The target was a cupin domain-containing protein from Burkholderia.

Target sequence: MNGKIVTGSIHHANNFKPLTVEEGGWQTLKGNPATQVHDFVNNGTMWCALSTWEACAIRETINNYSSIQVLEGDLTITHGDEVIELTAGGLAFFTPGMEVVFEVKTHMREVFTVFGEFNA

Starting nanobody (VHH), numbered sequentially rather than by an antibody scheme: QVQLQESGGGLVQPGGSLRLSCAASGLISKIDYMSWYRQAPGKERELVATTSSDDGSIQYADSVKGRFTISRDNAKNTVSLQMNSLKPEDTAVYYCNLFAREEKRAGDYWGQGTQVTVSS

A model of the two together, with the target as the first chain:
């Protein structure tokens, strides 16, 4: 970001494109986790976007400092022996090296930010 | 304490078959996913196959579809992987994984691994 303010809205509803499990680095446990993504920023050091998910479960190794905020639906996050359930307004923050199981029971819409180079 | 023991690995020629088995011991109240992963030298561990306990659904990595078959015996807490038409790129340590999640606690159990080598 070369000293410019970049803005977006969580209410944005158009121009989503698919992100495959390979591109996301996800290992599918259940369902079809091909998500739809709308980028606000994707510049090699920060990636901030909306994503939507259908029912699925994945395992992921977190490679970046990152955050998510659930905007709609449900998300279950498992790390180690802890289980965390988020609904609309829920926030979660991740650090590199975490191995996480994510589960979406019906659907989920989120805004996320990933810092640093994304490693699929 | 839950313990997993893999068996059935070994050296086989290309085109051959192996059957891996994984026996679980210890108290496991509920298992959500039974899975096989593999890790080749210098590579990240990847999901090979998984089965979900709630509806019996099965996921395979694209690289093994049509060649590998996961199966389970719920009475014995045993998961198996039948590997046919083996290729040199299937060479890896294969790990059994059981994932169990309750309301606020999870168990993510891994075996010690069994070596599969496909070489002439």
């Amino acid at each position: 970001m070369n000293g410019k303010i970049v803005t977006g809205s969580i209410h944005h509803a158009n121009n989503f494109k698919p992100l495959t499990v390979e591109e996301g680095g996800w290992q599918t446990l259940k369902g079809n986790p091909a998500t739809q993504v709308h980028d606000f920023v994707n510049n090699g050091t920060m990636w901030c976007a909306l994503s939507t998910w259908e029912a699925c479960a994945i395992r992921e190794t977190i490679n970046n400092y990152s955050s998510i905020q659930v905007l709609e639906g449900d998300l279950t996050i498992t790390h180690g022996d802890e289980v965390i359930e988020l609904t609309a307004g829920g926030l979660a923050f991740f650090t590199p090296g975490m191995e996480v199981v994510f589960e979406v029971k019906t659907h989920m819409r989120e805004v996320f930010t990933v810092f640093g180079e994304f490693n699929a | 304490q839950v313990q997993l023991q893999e068996s059935g690995g070994g050296l086989v020629q290309p085109g051959g078959s192996l059957r891996l088995s994984c026996a679980a011991s210890g108290l496991i109240s509920k298992i959500d996913y039974m899975s096989w992963y593999r890790q080749a030298p210098g590579k990240e561990r990847e999901l090979v196959a998984t089965t979900s306990s709630d509806d019996g659904s099965i996921q395979y990595a694209d690289s093994v579809k049509g060649r590998f078959t996961i199966s389970r015996d719920n009475a014995k807490n045993t998961v198996s992987l039948q590997m046919n038409s083996l290729k040199p790129e299937d060479t890896a340590v294969y790990y059994c994984n059981l994932f169990a999640r309750e309301e606020k606690r999870a168990g993510d159990y891994w075996g010690q691994g069994t070596q599969v080598t496909v070489s002439s």

All structures and binding changes here came from a prediction model and its interface score, with nothing measured at the bench.

## Candidate 1: D55L+E103L

With D55L+E103L, in CDR2 and CDR3, computed binding went down sharply from the starting design, the first reference. Binder D55 had formed a salt bridge with target K30, which leucine could only pack against. Binder E103 had grazed target V83 and E85, and its replacement made no stable contact. Hydrogen bonds from the binder's R45 backbone to target Q27 and from binder N97 to target R59 also disappeared. Losing the charge pair probably hurt, though neither substitution was tested alone.

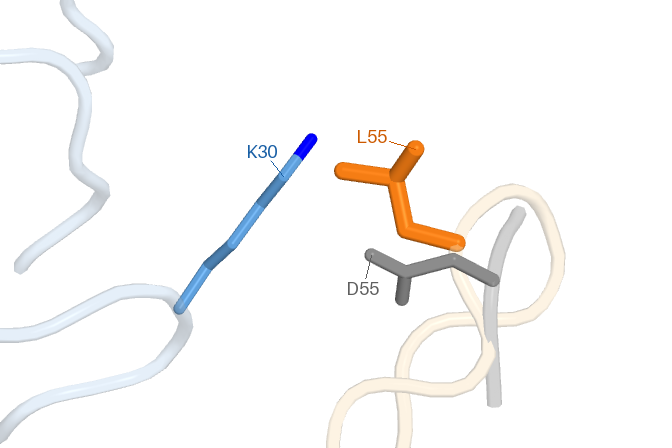
D55L beside target K30, with the old side chain in gray, the new one in orange and the target in blue. Here and below, any dashes link polar atoms that lie close in one sampled model; the text goes by what most predictions agree on, which may be fewer bonds.

## Candidate 2: D54N+E102D

D54N+E102D, in CDR2 and CDR3, ranked lower than the reference. Binder D54 had made a second salt bridge to target K30, whereas asparagine, similar in shape but neutral, only brushed the lysine. Binder position 102 stayed in marginal contact with target V83, so the missing charge at 54 was the likelier cause.

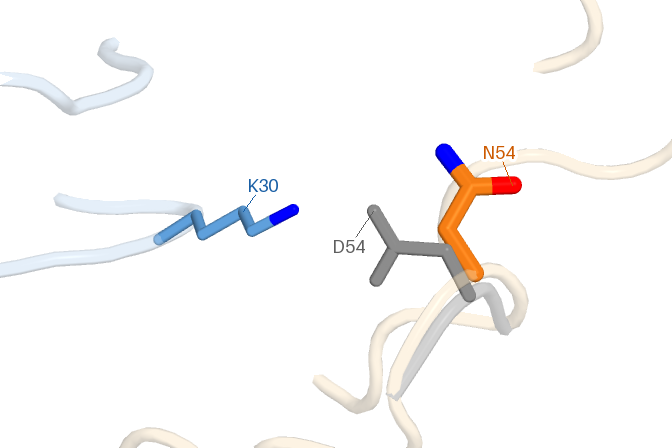
D54N shown with target K30.

## Candidate 3: Y33L+S35R

The CDR1 pair Y33L+S35R came out far behind in the prediction. Binder Y33 had lain against L29 and K30 on a target strand, with binder S35 just reaching target L29. The candidate had no reliable binding pose, so a lost ring could not be distinguished from crowding by the arginine.

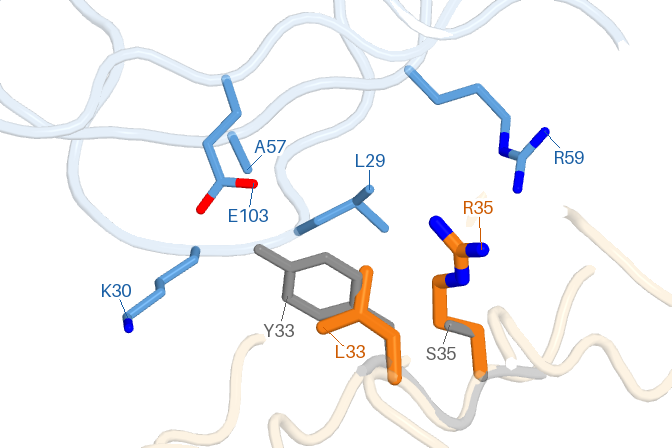
Y33L+S35R overlaid on the reference pose, near target L29, K30, A57, R59 and E103.

## Candidate 4: D108P

Predicted affinity fell steeply with D108P in CDR3. Binder D108 had formed a salt bridge with target R59, and without it the model could not place the nanobody with confidence. Proline removes the charge and also constrains the backbone, and either could have mattered.

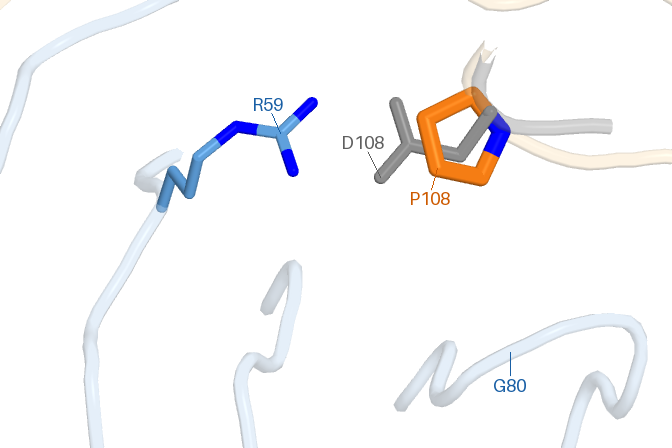
D108P superimposed on the reference pose, with target R59 and G80.

## Candidate 5: F99Y+R105K

F99Y+R105K, both in CDR3, was greatly inferior by the score. Binder F99 had packed against target T78 and V101, while binder R105 paired with D81 in a target loop. Although both changes were conservative, no dependable pose emerged. A hydroxyl may have fitted poorly into that largely nonpolar contact, but the shorter lysine could also have contributed.

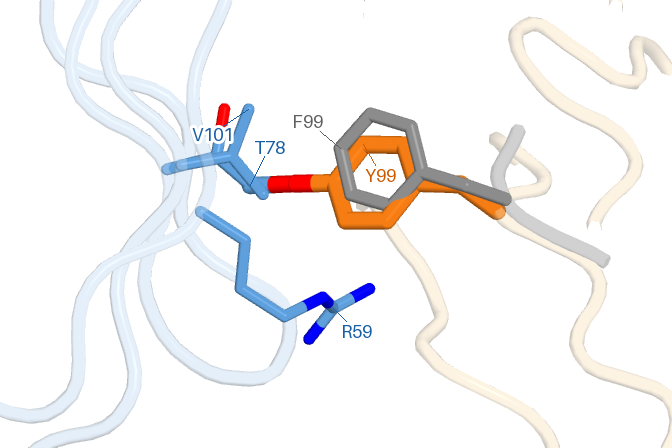
F99Y among target R59, T78 and V101.

## Candidate 6: Y33L

On its own, the CDR1 substitution Y33L ranked far lower. The tyrosine's packing on target L29 and K30 gave way to an uncertain pose, so this change was sufficient for a loss like that of candidate 3. Leucine is hydrophobic too, which suggested that the site needed the reach or flat face of a ring.

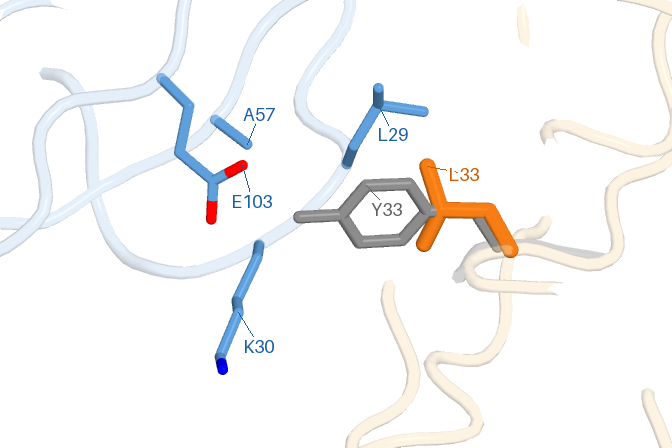
Y33L placed on the reference pose, alongside target L29, K30, A57 and E103.

## Candidate 7: D32K

With D32K in CDR1, predicted affinity rose. Binder D32 had made no lasting target contact, but the lysine formed a salt bridge with target E103. Binder R101, already paired with that glutamate, now packed against it too. The gain came despite a lost backbone hydrogen bond between binder A106 and target D81, and a close approach of like charges between binder R45 and target R59. Putting a long, positive side chain near an acidic one was the likely benefit. D32K was carried forward as the new reference.

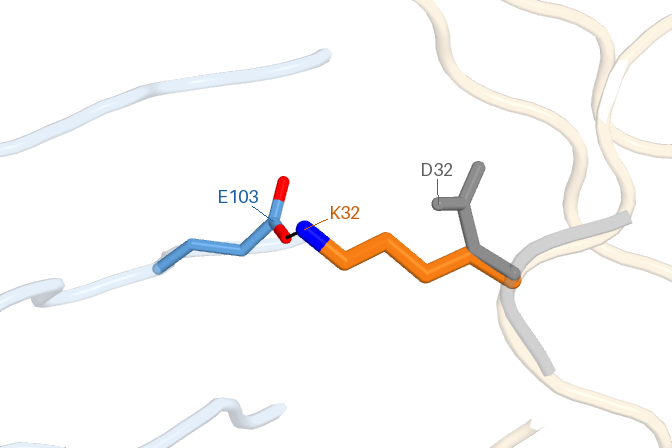
D32K shown with target E103.

## Candidate 8: R101Y

R101Y in CDR3 sent computed binding far down. The arginine had stretched across target T76, V83 and E103 and paired with the glutamate's charge; tyrosine merely skimmed that glutamate. Binder D54 also came close to target E103, acid against acid. Target D81 regained a salt bridge to binder R105 and the backbone bond to binder A106, evidently too little to compensate.

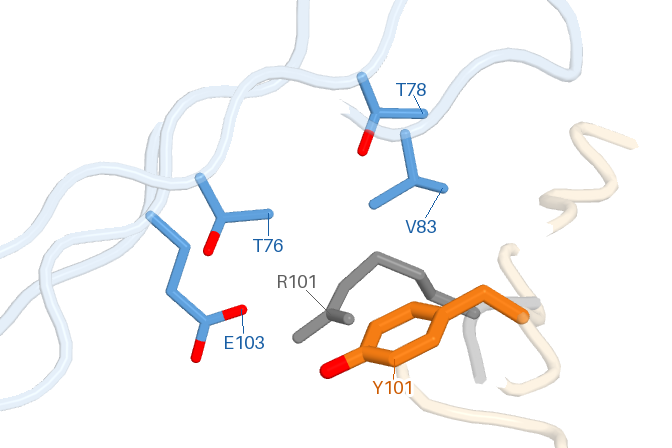
R101Y with target T76, T78, V83 and E103.

## Candidate 9: S52V+R101K

S52V+R101K, in CDR2 and CDR3, was inferior by the score. Lysine kept the salt bridge to target E103 and the packing on target V83, but lost that on target T76 and E103. Valine packed on target K30, which serine had hardly reached, yet that lysine lost its packing with binder Y33 and its salt bridge with binder D54. New contacts from binder Y33 to target E103 and binder A106 to target D81 did not make up the difference. Either substitution could have been responsible.

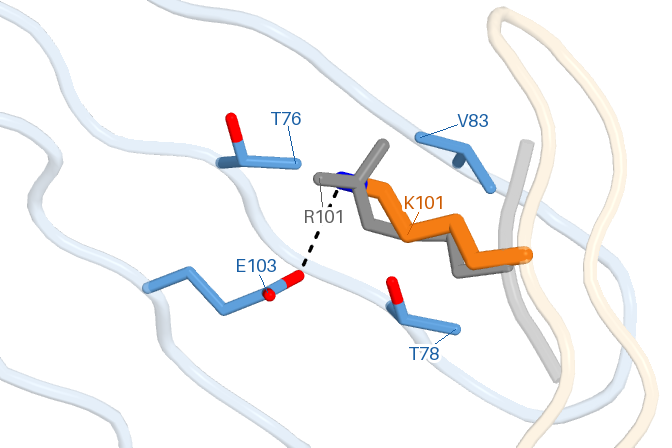
R101K near target T76, T78, V83 and E103.

## Candidate 10: D54E+F99G

Combining the CDR2 and CDR3 substitutions D54E+F99G put the candidate far behind in the prediction. The reference had binder D54 paired with target K30 and binder F99 resting on target T78 and V101; the candidate had no trustworthy pose. Glutamate preserved the charge while glycine removed an entire ring, making F99G the stronger suspect.

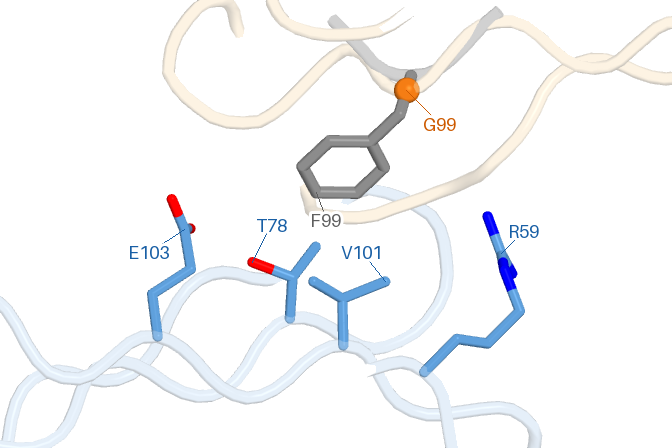
F99G overlaid on the reference pose, with target R59, T78, V101 and E103.

## Candidate 11: R101L

R101L in CDR3 ranked lower. Leucine retained the packing on target V83 but gave up target T76 and E103, including the salt bridge, while binder R105 and A106 again bonded to target D81. Taken with the tyrosine and lysine candidates, this suggested that arginine suited the site by supplying both broad packing and positive charge.

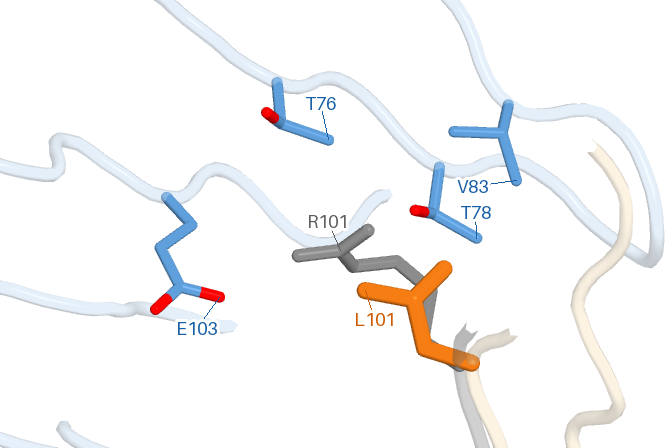
R101L beside target T76, T78, V83 and E103.

## Candidate 12: Y33R

Predicted affinity dropped heavily with Y33R in CDR1. In the current reference, the tyrosine covered target L29, K30 and A57; with arginine, the pose was unresolved. A positive charge beside target K30 may have been unfavorable, but since leucine had also fared badly, loss of the ring was the simpler common explanation.

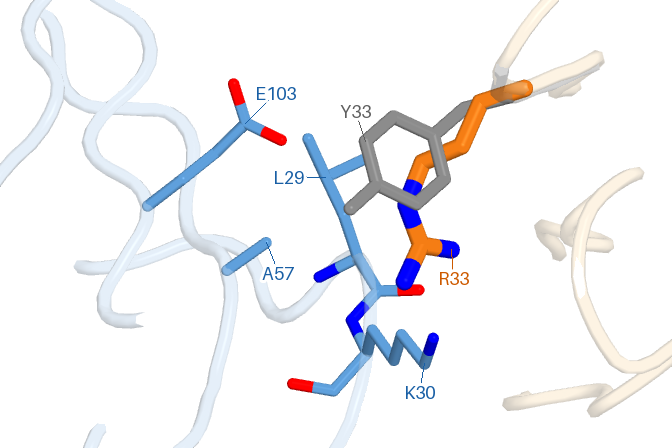
Y33R superimposed on the reference pose, near target L29, K30, A57 and E103.

## Candidate 13: K32R+S52F

K32R+S52F, in CDR1 and CDR2, ranked far below the reference. Binder K32 had paired with target E103, and binder S52 had lightly touched target K30. No convincing pose remained. Arginine could in principle keep the salt bridge, so crowding by phenylalanine was plausible, but unproven.

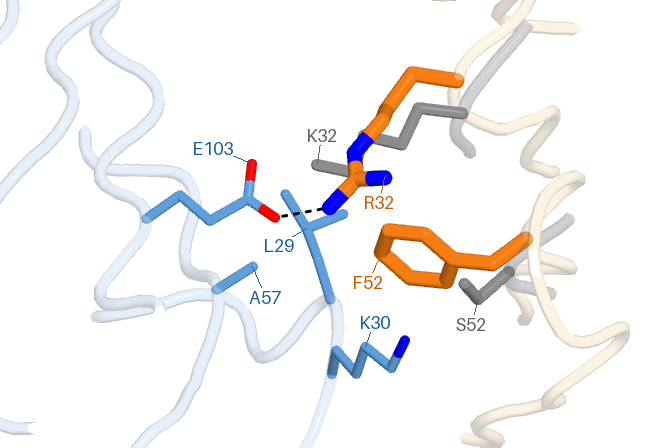
K32R+S52F with target L29, K30, A57 and E103.

## Candidate 14: D108Y

Computed binding went down a long way with D108Y in CDR3. The aspartate's salt bridge to target R59 was removed, and the nanobody could not be placed reliably. Tyrosine lacks proline's backbone constraint, so the two results together pointed toward the missing negative charge.

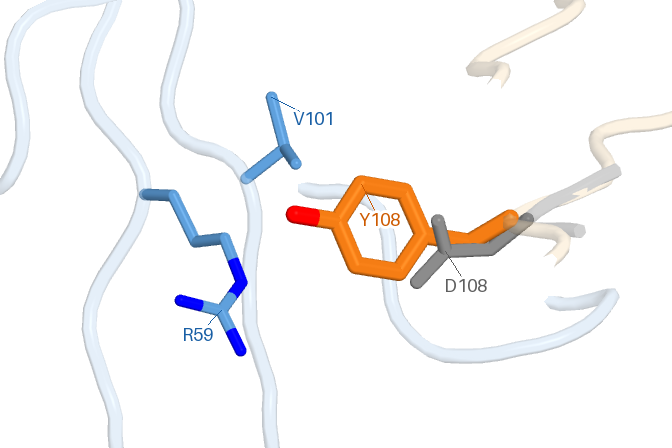
D108Y alongside target R59 and V101.

## Candidate 15: A106N+D108Q

The CDR3 pair A106N+D108Q was much inferior by the score. Binder A106 had sat against target D81, with binder D108 paired to target R59, and the candidate's pose was again uncertain. Glutamine can hydrogen-bond to arginine but offers no countercharge. That fitted the other results at 108, although the bulkier asparagine at 106 may have added to the loss.

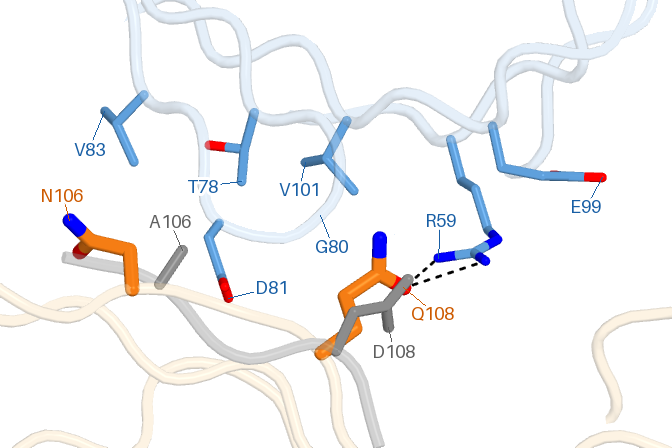
A106N+D108Q among target R59, T78, G80, D81, V83, E99 and V101.

## Candidate 16: Y33F+D55E

Y33F+D55E, in CDR1 and CDR2, came out behind in the prediction. Phenylalanine reproduced the tyrosine's packing on target L29, K30 and A57. Glutamate, however, lost the aspartate's salt bridge to target K30 and found no other steady partner. Although binder R45 no longer crowded target R59, the result suggested that the acid's length at 55 mattered as well as its charge.

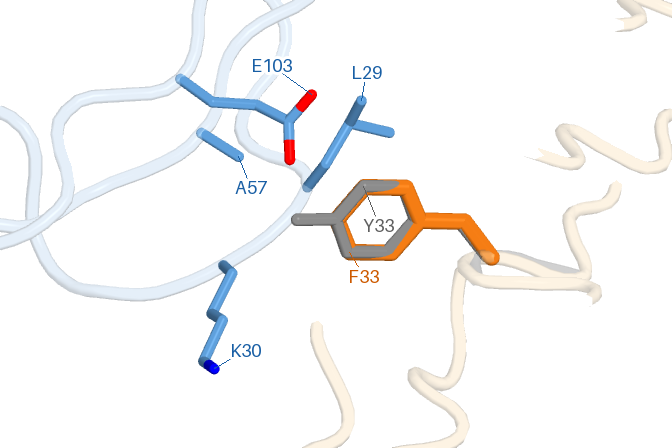
Y33F with target L29, K30, A57 and E103.

## Candidate 17: F99D

With F99D in CDR3, predicted affinity fell drastically. The ring's packing on target T78 and V101 was gone, along with any credible pose. A small, charged side chain is a poor match for those methyl-bearing residues, and this single substitution showed that changing position 99 alone could undo the modelled interface.

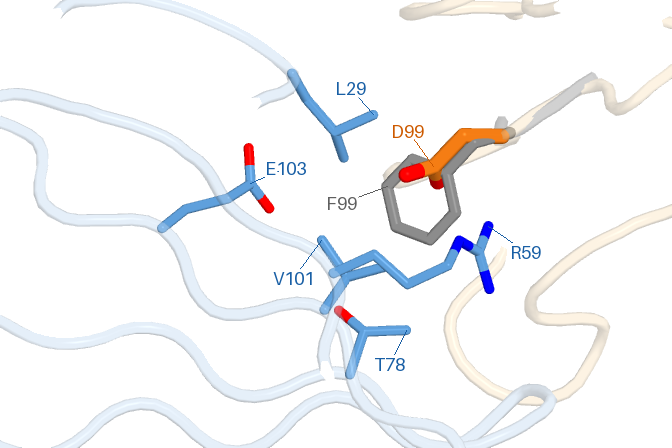
F99D placed on the reference pose, with target L29, R59, T78, V101 and E103.

## Candidate 18: N97A

N97A, at the base of CDR3, ranked far lower. The asparagine had hydrogen-bonded to target R59, whereas alanine made no persistent contact. Binder Y37 also stopped packing on that arginine, and binder D54 lost its salt bridge to target K30. Relief of the like-charge approach by binder R45 and a restored backbone bond from binder A106 to target D81 did not offset this. N97 probably helped hold target R59 in place for its other partners.

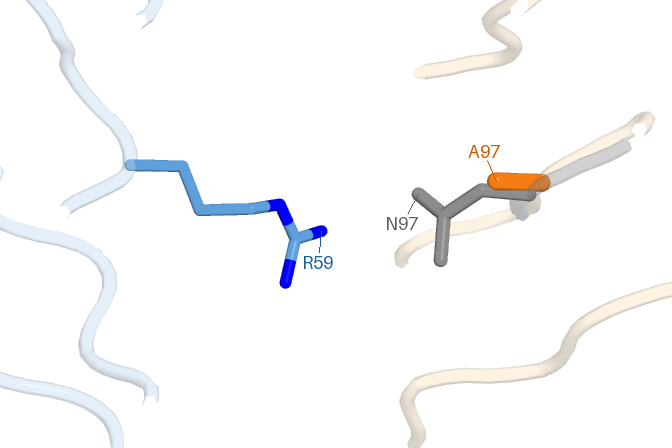
N97A shown with target R59.

## Candidate 19: S29L+Y33F

The CDR1 pair S29L+Y33F came out ahead in the prediction and became the reference. Binder position 29 made no stable target contact as either serine or leucine, and phenylalanine packed on target L29, K30 and A57 just as tyrosine had. The contacts therefore did not explain the gain, and neither substitution could be credited alone. The result did make D55E the likelier liability in candidate 16.

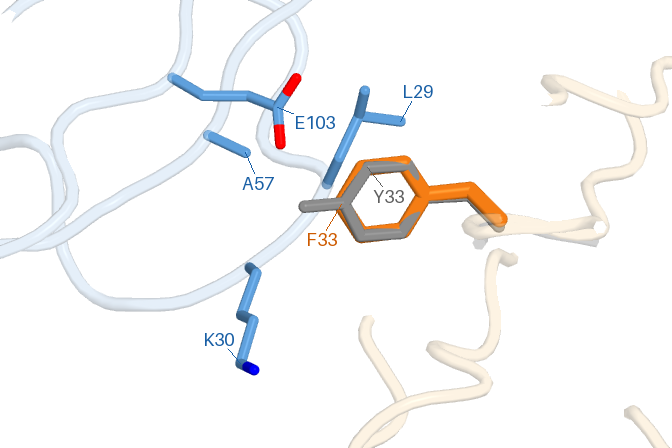
Y33F beside target L29, K30, A57 and E103.

## The resulting design

Candidate 19 was the best overall, carrying S29L+D32K+Y33F, and its predicted binding was far above that of the start, with a confidently modelled interface.

Final sequence: QVQLQESGGGLVQPGGSLRLSCAASGLILKIKFMSWYRQAPGKERELVATTSSDDGSIQYADSVKGRFTISRDNAKNTVSLQMNSLKPEDTAVYYCNLFAREEKRAGDYWGQGTQVTVSS

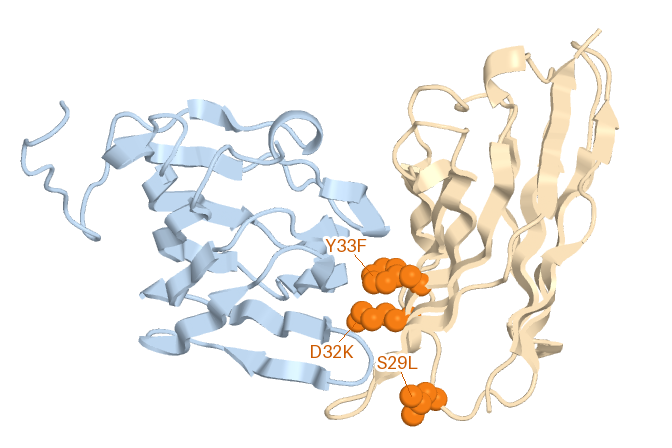
The whole final complex, with the target in pale blue, the binder in pale orange and the side chains that differ from the start as orange spheres.

## What the predictions favored

The predictions favored matching three charged residues on the target's strands. Target R59 called for the acid of binder D108 and the hydrogen bond of binder N97, supported by framework Y37 and W110. Target K30 was best served by short acids at binder 54 and 55. Target E103 favored positive partners: lysine at binder 32, and arginine at 101, which also covered target T76 and V83.

Two binder rings supplied nonpolar packing: phenylalanine or tyrosine at 33 against target L29, K30 and A57, and phenylalanine at 99 against target T78 and V101. Binder R45, L47, T50 and Q59 contacted the target stretch from Q27 to G31, but were never varied.

The predictions argued against removing either ring, neutralizing the acids facing target K30 and R59, or replacing binder N97 or R101. Extra bulk at binder 35 or 52 and a longer acid at 55 were also suspect, though tested only in pairs. Bonds to target D81 seemed less important, since they returned in several candidates that still ranked lower.